Client: The target is Carboxypeptidase-like regulatory domain-containing protein, from Hymenobacteraceae.

Its sequence: MVVRLLFVFLVTLLTTSTYGQTKVLTGRTIDEHFQPLSNAAIHTIDSTFTTRADEDGYFRIEVPVNTSKLVAWYVGLETDTFNIESKCYINMLLLDDIKIEFQTVEEAKKFDKKRKKHKKPLYKEAIKKGILKEEKFCS

The starting binder: NLREILRIMEKIAMALNEYLLERGVLNPEKDNNYAYYEKYMDEFSEEDREALKKYFALRKNYRKLKIIERALQ

Here is the predicted structure of the unmutated complex.
């Protein structure tokens, strides 16, 4: 009886220790007009880890080390996902939400490609203006 | 005024987004694709269907009002 109780206790301790393997990610959320996204939602794909950007668009979120993507949401803007890779400081630029109805799968793919190309010069300009910082990689 | 209406719509959209995520109805990778959800509409409860429809309708109306606000400066 005592041995079974110790086993259950030890198993419980092992399961709780897996949640201690997390990483902290920081960054800033802005729109395409370089305005900070106050209270933007940042979360994991399954939404189990979530935070809000502050009034200047800065966020801090603690997620499991194996997390690969973050979602950023702000009303009126196109929701987007951001690959974490080895980053610890992540720039999040969201574009104005322009709804295109009656898209085929191929048209949606082409649209997404065009939206990503549109973001590139905006990221460069925001960094040049000091609104965004260079992303930081923390291996 | 228009700014107040937009702020109210923002709060409602945020609440609907959180509700739909918590319910497992909303896929954040398909948040911009209403047609994705139309295929599965019958699989949702009536409450979740209504929330999803309200969420997308609200965002459409918000986008229209935001265009008007920008035109008025």
């Amino acid at each position: 009886m005592v041995v079974r109780l110790l086993f259950v206790f030890l198993v419980t301790l092992l399961t709780t220790s897996t949640y201690g393997q997390t990483k902290v990610l920081t960054g800033r959320t802005i729109d395409e007009h370089f305005q900070p996204l106050s209270n933007a939602a940042i979360h994991t794909i399954d939404s189990t880890f979530t935070t809000r950007a502050d009034e200047d668009g800065y966020f801090r979120i603690e997620v499991p080390v194996n997390t690969s993507k973050l979602v950023a949401w702000y009303v009126g803007l196109e929701t987007d996902t951001f690959n974490i890779e080895s980053k610890c400081y992540i720039n999040m630029l969201l574009l104005d939400d322009i709804k295109i109805e009656f898209q085929t799968v191929e048209e949606a793919k082409k649209f997404d490609k065009k939206r990503k190309k549109h973001k590139k010069p905006l990221y460069k300009e925001a960094i040049k203006k000091g609104i965004l910082k260079e992303e930081k990689f923390c291996s | 005024n228009l700014r107040e209406i937009l702020r109210i719509m923002e709060k409602i959209a945020m609440a609907l987004n959180e509700y739909l995520l918590e319910r497992g109805v909303l896929n954040p990778e398909k948040d911009n694709n209403y047609a994705y959800y139309e295929k599965y509409m019958d699989e949702f409860s009536e409450e979740d269907r209504e929330a999803l429809k309200k969420y997308f309708a609200l965002r459409k109306n918000y986008r229209k009002l935001k265009i008007i606000e920008r035109a008025l400066q």

Consultant: Every structure and outcome here is a prediction, and none rests on a binding measurement.

Client: What does L21G, in the binder's first helix, do?

Consultant: It is predicted to impair binding. L21 only grazes target H43 and S47, but with glycine those contacts fade, the binder shifts, and its E18 loses a salt bridge to target R52. Glycine's flexibility may loosen the helix. The starting sequence remains the working design.

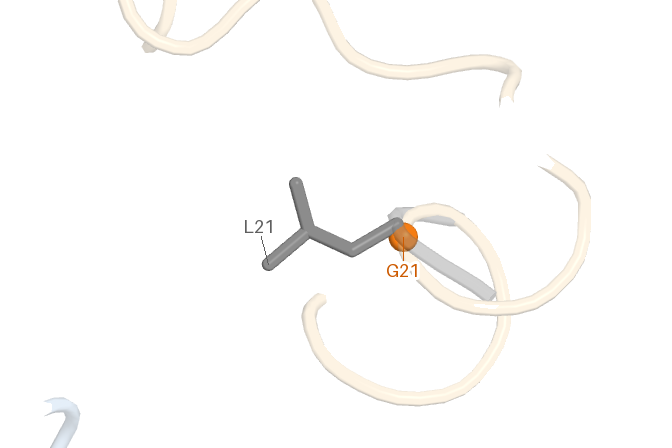
L21G, with the old binder laid onto the new pose; close-ups show old side chains in gray, new ones in orange and any target residues in blue. These views use one predicted model apiece and draw its polar contacts as dashes; the text goes by what most predictions agree on, which may be fewer bonds.

Client: And E29F, in the loop after that helix?

Consultant: This mutant is predicted to impair binding severely. E29 rests against target I45 and forms a salt bridge with target K69. Phenylalanine cannot keep that charge pair, which may contribute, but there is no reliable pose to inspect.

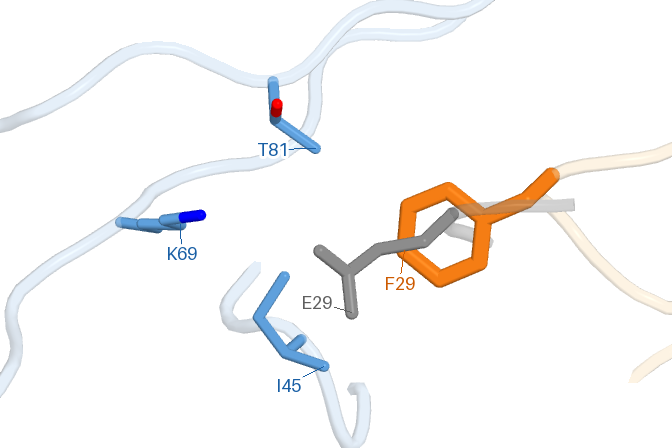
E29F with target I45, K69 and T81.

Client: What about N33Q, in the same loop?

Consultant: It is predicted to impair binding greatly, leaving the binder's placement uncertain. N33 has no lasting contact with the target, so the contacts do not explain this.

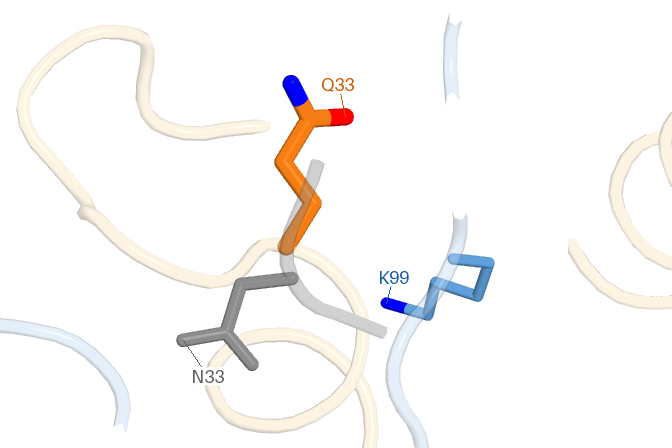
N33Q laid onto the earlier pose, with target K99.

Client: And its neighbor, N32D?

Consultant: That is predicted to impair binding sharply. N32 lies against target E78 and T79 and hydrogen-bonds to the T79 backbone. Aspartate keeps none of this, and the binder docks differently. A likely cause is the new negative charge beside the acidic E78.

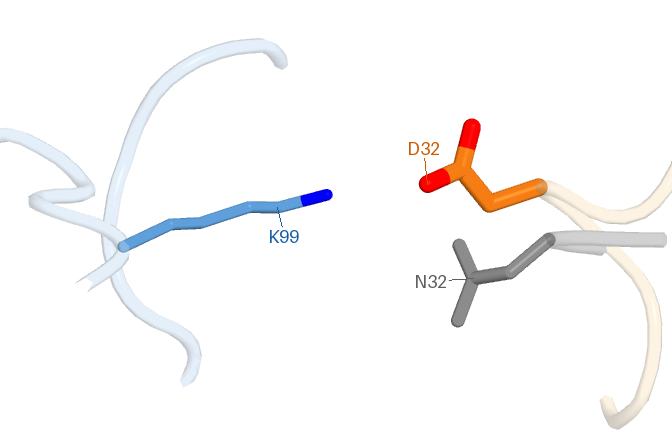
N32D with target K99, the old binder laid onto the new pose.

Client: How does E10D/L21H/E29P/R63K fare?

Consultant: Together these edits are predicted to impair binding heavily. Besides changing L21 and E29, they shorten E10, which meets target V75 from the first helix, and replace R63, which pairs with target D97 from the third. No trustworthy pose emerges, and no single edit can be blamed.

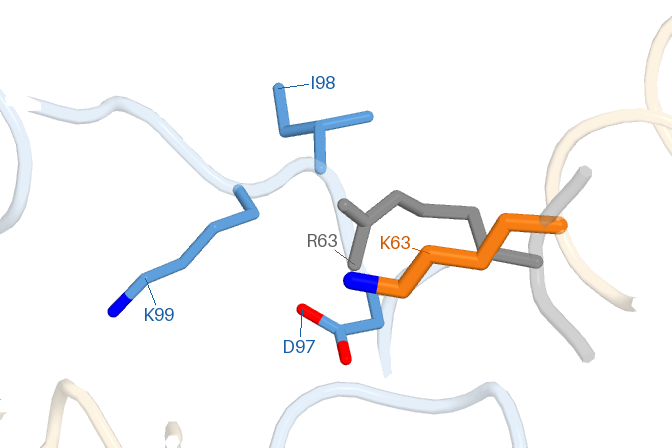
R63K laid onto the earlier pose, with target D97, I98 and K99.

Client: What happens with D31E in the loop?

Consultant: It is predicted to impair binding strongly. Both side chains touch target T79 and hydrogen-bond to it, so the contacts leave the loss unexplained. Perhaps the extra carbon strains the loop.

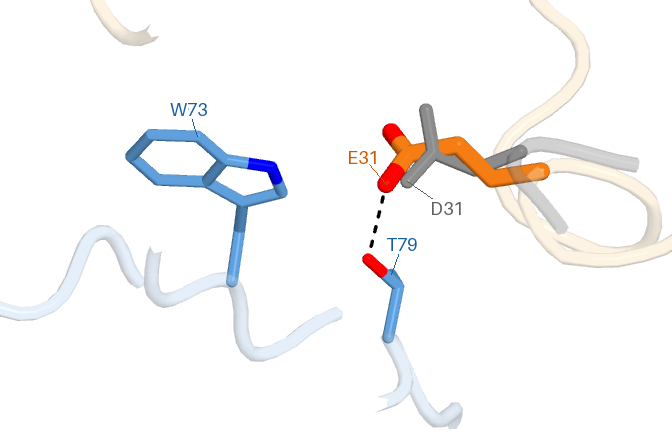
D31E with target W73 and T79.

Client: And E29D?

Consultant: This edit is predicted to impair binding severely, with no dependable pose. The charge is preserved, so charge alone is evidently insufficient. Glutamate's length may help it reach target I45 and K69.

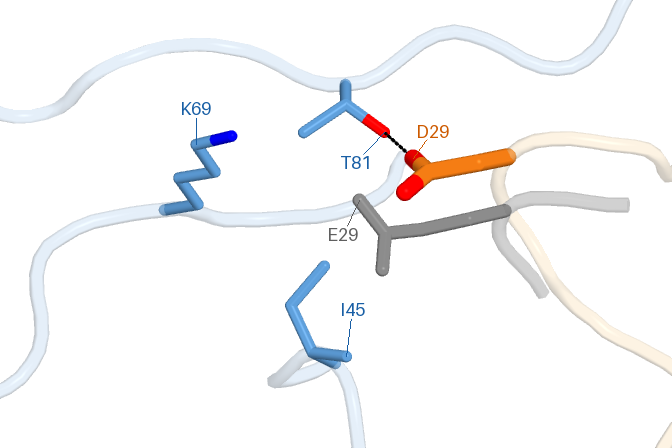
E29D with target I45, K69 and T81.

Client: What about M14L/E29Y/D31L/N33E?

Consultant: The combination is predicted to impair binding greatly. In the working design, M14 on the first helix leans on target R52 and W73, while E29 and D31 link the loop to target I45, K69 and T79. The mutant cannot be placed with confidence, so its contacts are unknown.

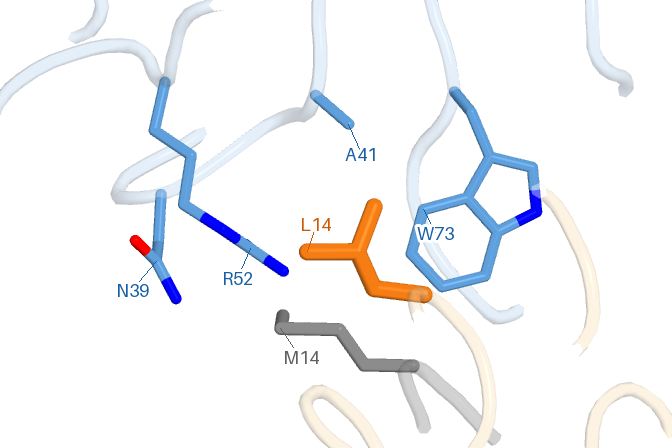
M14L with target N39, A41, R52 and W73.

Client: And E29Y alone?

Consultant: Even alone, it is predicted to impair binding severely, again without a credible pose. As with phenylalanine, a bulky ring seems a poor substitute for glutamate beside target I45 and K69. The working design is still the starting one.

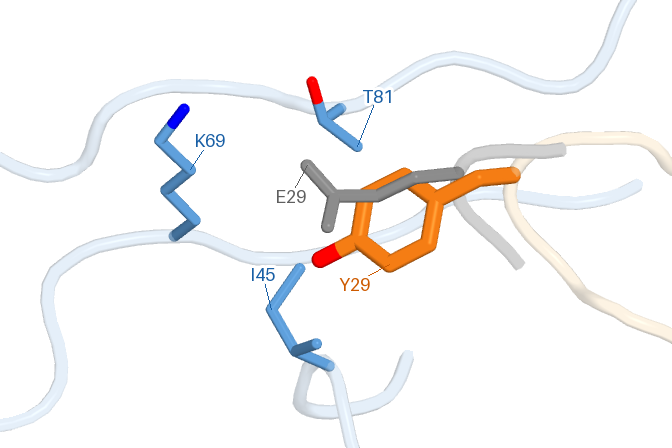
E29Y with target I45, K69 and T81.

Client: What does N17Y do in the first helix?

Consultant: It is predicted to improve binding, and this mutant becomes the working design. N17 touches only target W73. Tyrosine keeps that contact and also lies against target H43 and hydrogen-bonds to it. A ring with a polar tip plausibly suits these two aromatic neighbors. Elsewhere, binder E10 gains a hydrogen bond to target Y74, and binder M14 and Y55 gain packing against target A41 and W73, respectively. Binder E29 loses its salt bridge, so that pairing appears dispensable here.

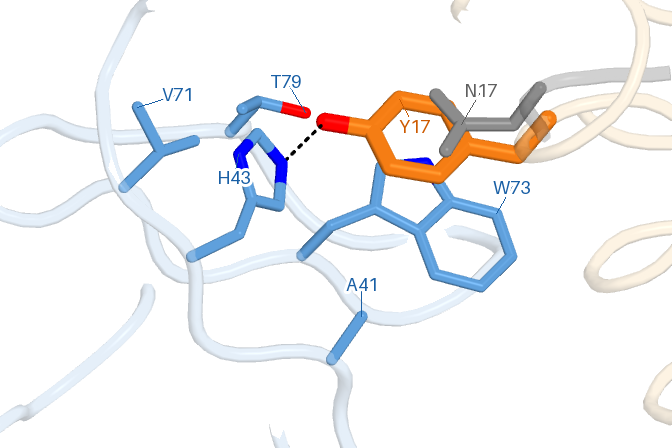
N17Y with target A41, H43, V71, W73 and T79.

Client: From there, what about L21Y/P28Y/E29V/R63F?

Consultant: This set is predicted to impair binding heavily. Y21 keeps target H43 and adds packing and a backbone hydrogen bond at target I45. However, loop position 28 lets go of target H43 and V71, and position 29 of I45. F63 touches target D96 but gives up arginine's hydrogen bond to the target's D97 backbone. These losses probably outweigh the gains.

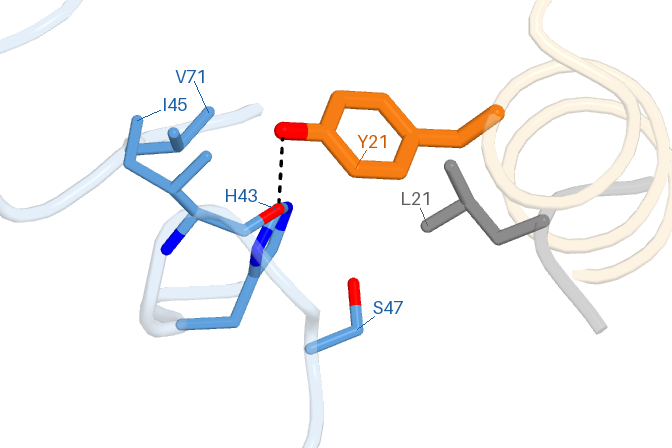
L21Y with target H43, I45, S47 and V71.

Client: And A13E, in the first helix?

Consultant: It is predicted to impair binding. Either residue sits against target W73 and V75, but the contacts that binder E10, M14 and Y55 gained with N17Y disappear, even as E29 recovers its salt bridge. A larger, charged side chain may fit this hydrophobic patch poorly.

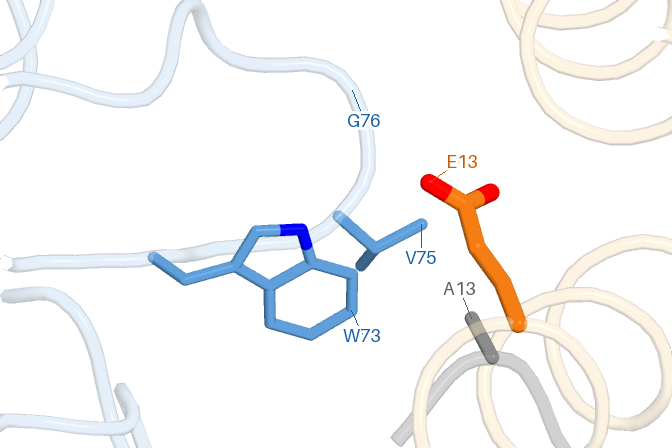
A13E with target W73, V75 and G76.

Client: How about M14L/Y17F/A35F/R70Y?

Consultant: These edits are predicted to impair binding sharply. L14 loses target A41, and F17, lacking the hydroxyl, keeps target W73 but loses H43. On the third helix, Y70 still touches target H33, without arginine's hydrogen bond to it or salt bridge to target D96. F35, on the second helix, picks up target F102. The lost polar bonds may matter, though no edit is isolated.

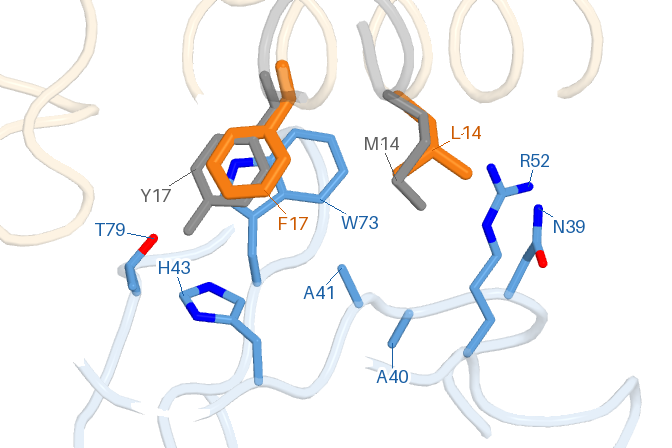
M14L/Y17F with target N39, A40, A41, H43, R52, W73 and T79.

Client: And M14S/Y17F/N32D/Y40R?

Consultant: This mutant is also predicted to impair binding greatly. S14 hydrogen-bonds to target R52 but loses A41, and F17 again loses target H43. D32 sits near the target's acidic E78 and D97, which supports the idea of repulsion. Position 40, on the second helix, has no stable target contact either way.

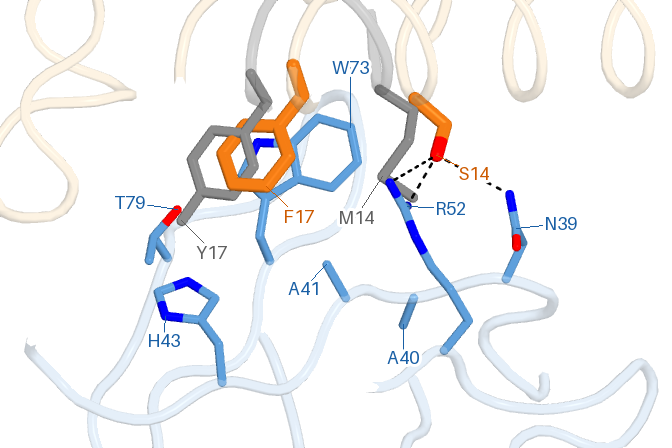
M14S/Y17F with target N39, A40, A41, H43, R52, W73 and T79.

Client: What comes of A13G/M14D/N32L/N33P?

Consultant: It is predicted to improve binding, and all four edits join N17Y in the working design. D14 trades methionine's packing against target A41 and W73 for a salt bridge to target R52 and a hydrogen bond to target N39. G13 now just brushes target W73 and V75, L32 gives up target E78 and T79, and P33 skims target E101. Binder D31 takes up a hydrogen bond to the T79 backbone, perhaps making up for the one N32 supplied. Matching the charge of R52 is an appealing explanation, but the credit belongs to the set.

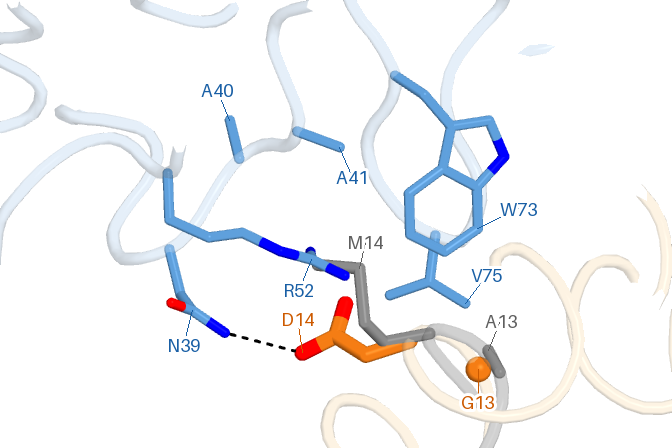
A13G/M14D with target N39, A40, A41, R52, W73 and V75.

Client: And K39E, in the binder's second helix?

Consultant: It is predicted to leave binding about the same, and is not kept. Neither lysine nor glutamate engages the target steadily, which probably explains why reversing the charge matters little despite some packing changes elsewhere.

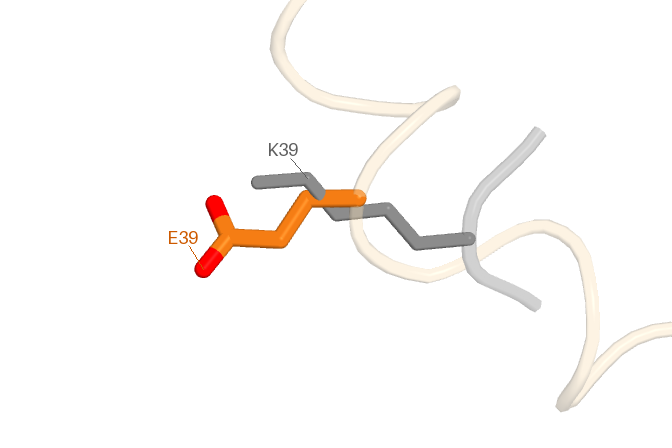
K39E, with no target residue near enough to draw.

Client: What about D14Y/Y17R/E18N/P28E?

Consultant: That combination is predicted to impair binding severely. The salt bridges from D14 and E18 to target R52 vanish, and position 28 leaves target I45. The binder shifts, with R17 meeting target F102, Q103 and E107 instead of tyrosine's partners A41, H43 and W73. The first helix seems to lose its anchors, though the edits' effects cannot be separated.

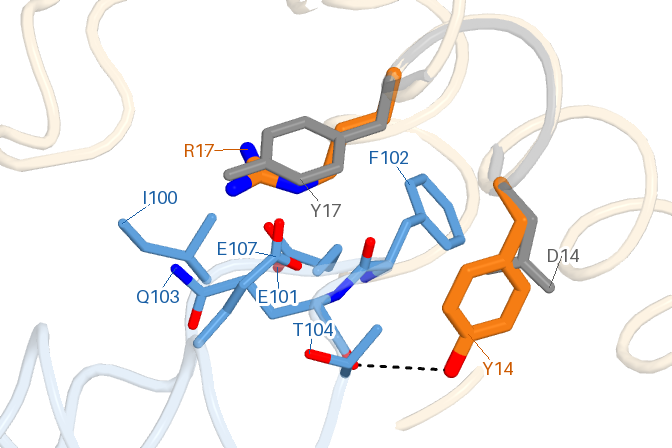
D14Y/Y17R with target I100, E101, F102, Q103, T104 and E107, the old binder laid onto the new pose.

Client: Which design comes out best overall?

Consultant: The one carrying A13G/M14D/N17Y/N32L/N33P. These edits are predicted to improve binding over the start, and the interface is modelled with confidence.

Its sequence: NLREILRIMEKIGDALYEYLLERGVLNPEKDLPYAYYEKYMDEFSEEDREALKKYFALRKNYRKLKIIERALQ

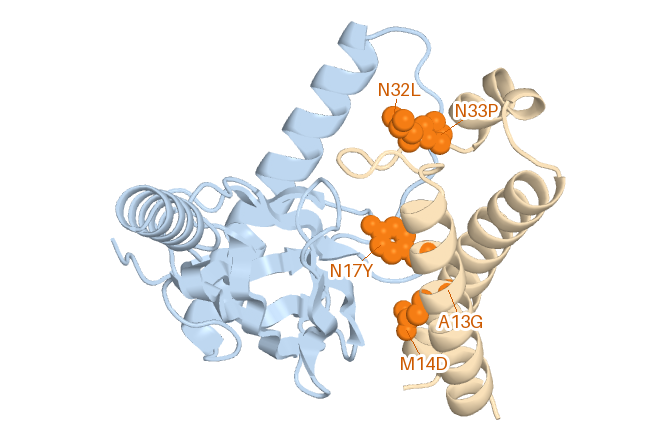
The final complex, with the target pale blue, the binder pale orange and side chains that differ from the start as orange spheres.

Client: So what does this target want from a binder?

Consultant: On the first helix, the predictions favor tyrosine at 17, with its ring against target W73 and a hydrogen bond to target H43. That is the only gain traced to a single edit. They also favor acidic residues at 14 and 18 facing target R52, a small residue at 13 and leucine at 21, with E10 meeting target Y74 and V75.

In the loop, they favor keeping P28 and E29 against target I45, and the short D31 at target T79. Leucine at 32 and proline at 33 are supported only as part of a set.

On the third helix, the best design keeps aromatic Y55 and Y62 against the target's stretch from W73 to V75. Its arginines at 59, 63 and 70 bond to the target's L77 backbone, D97 backbone, and H33 and D96, respectively, though none of these positions is edited alone.

The predictions argue against glutamate at 13, glycine at 21, a shorter or aromatic residue at 29, and negative charge at 32. Even conservative loop edits such as D31E and N33Q carry a large predicted cost.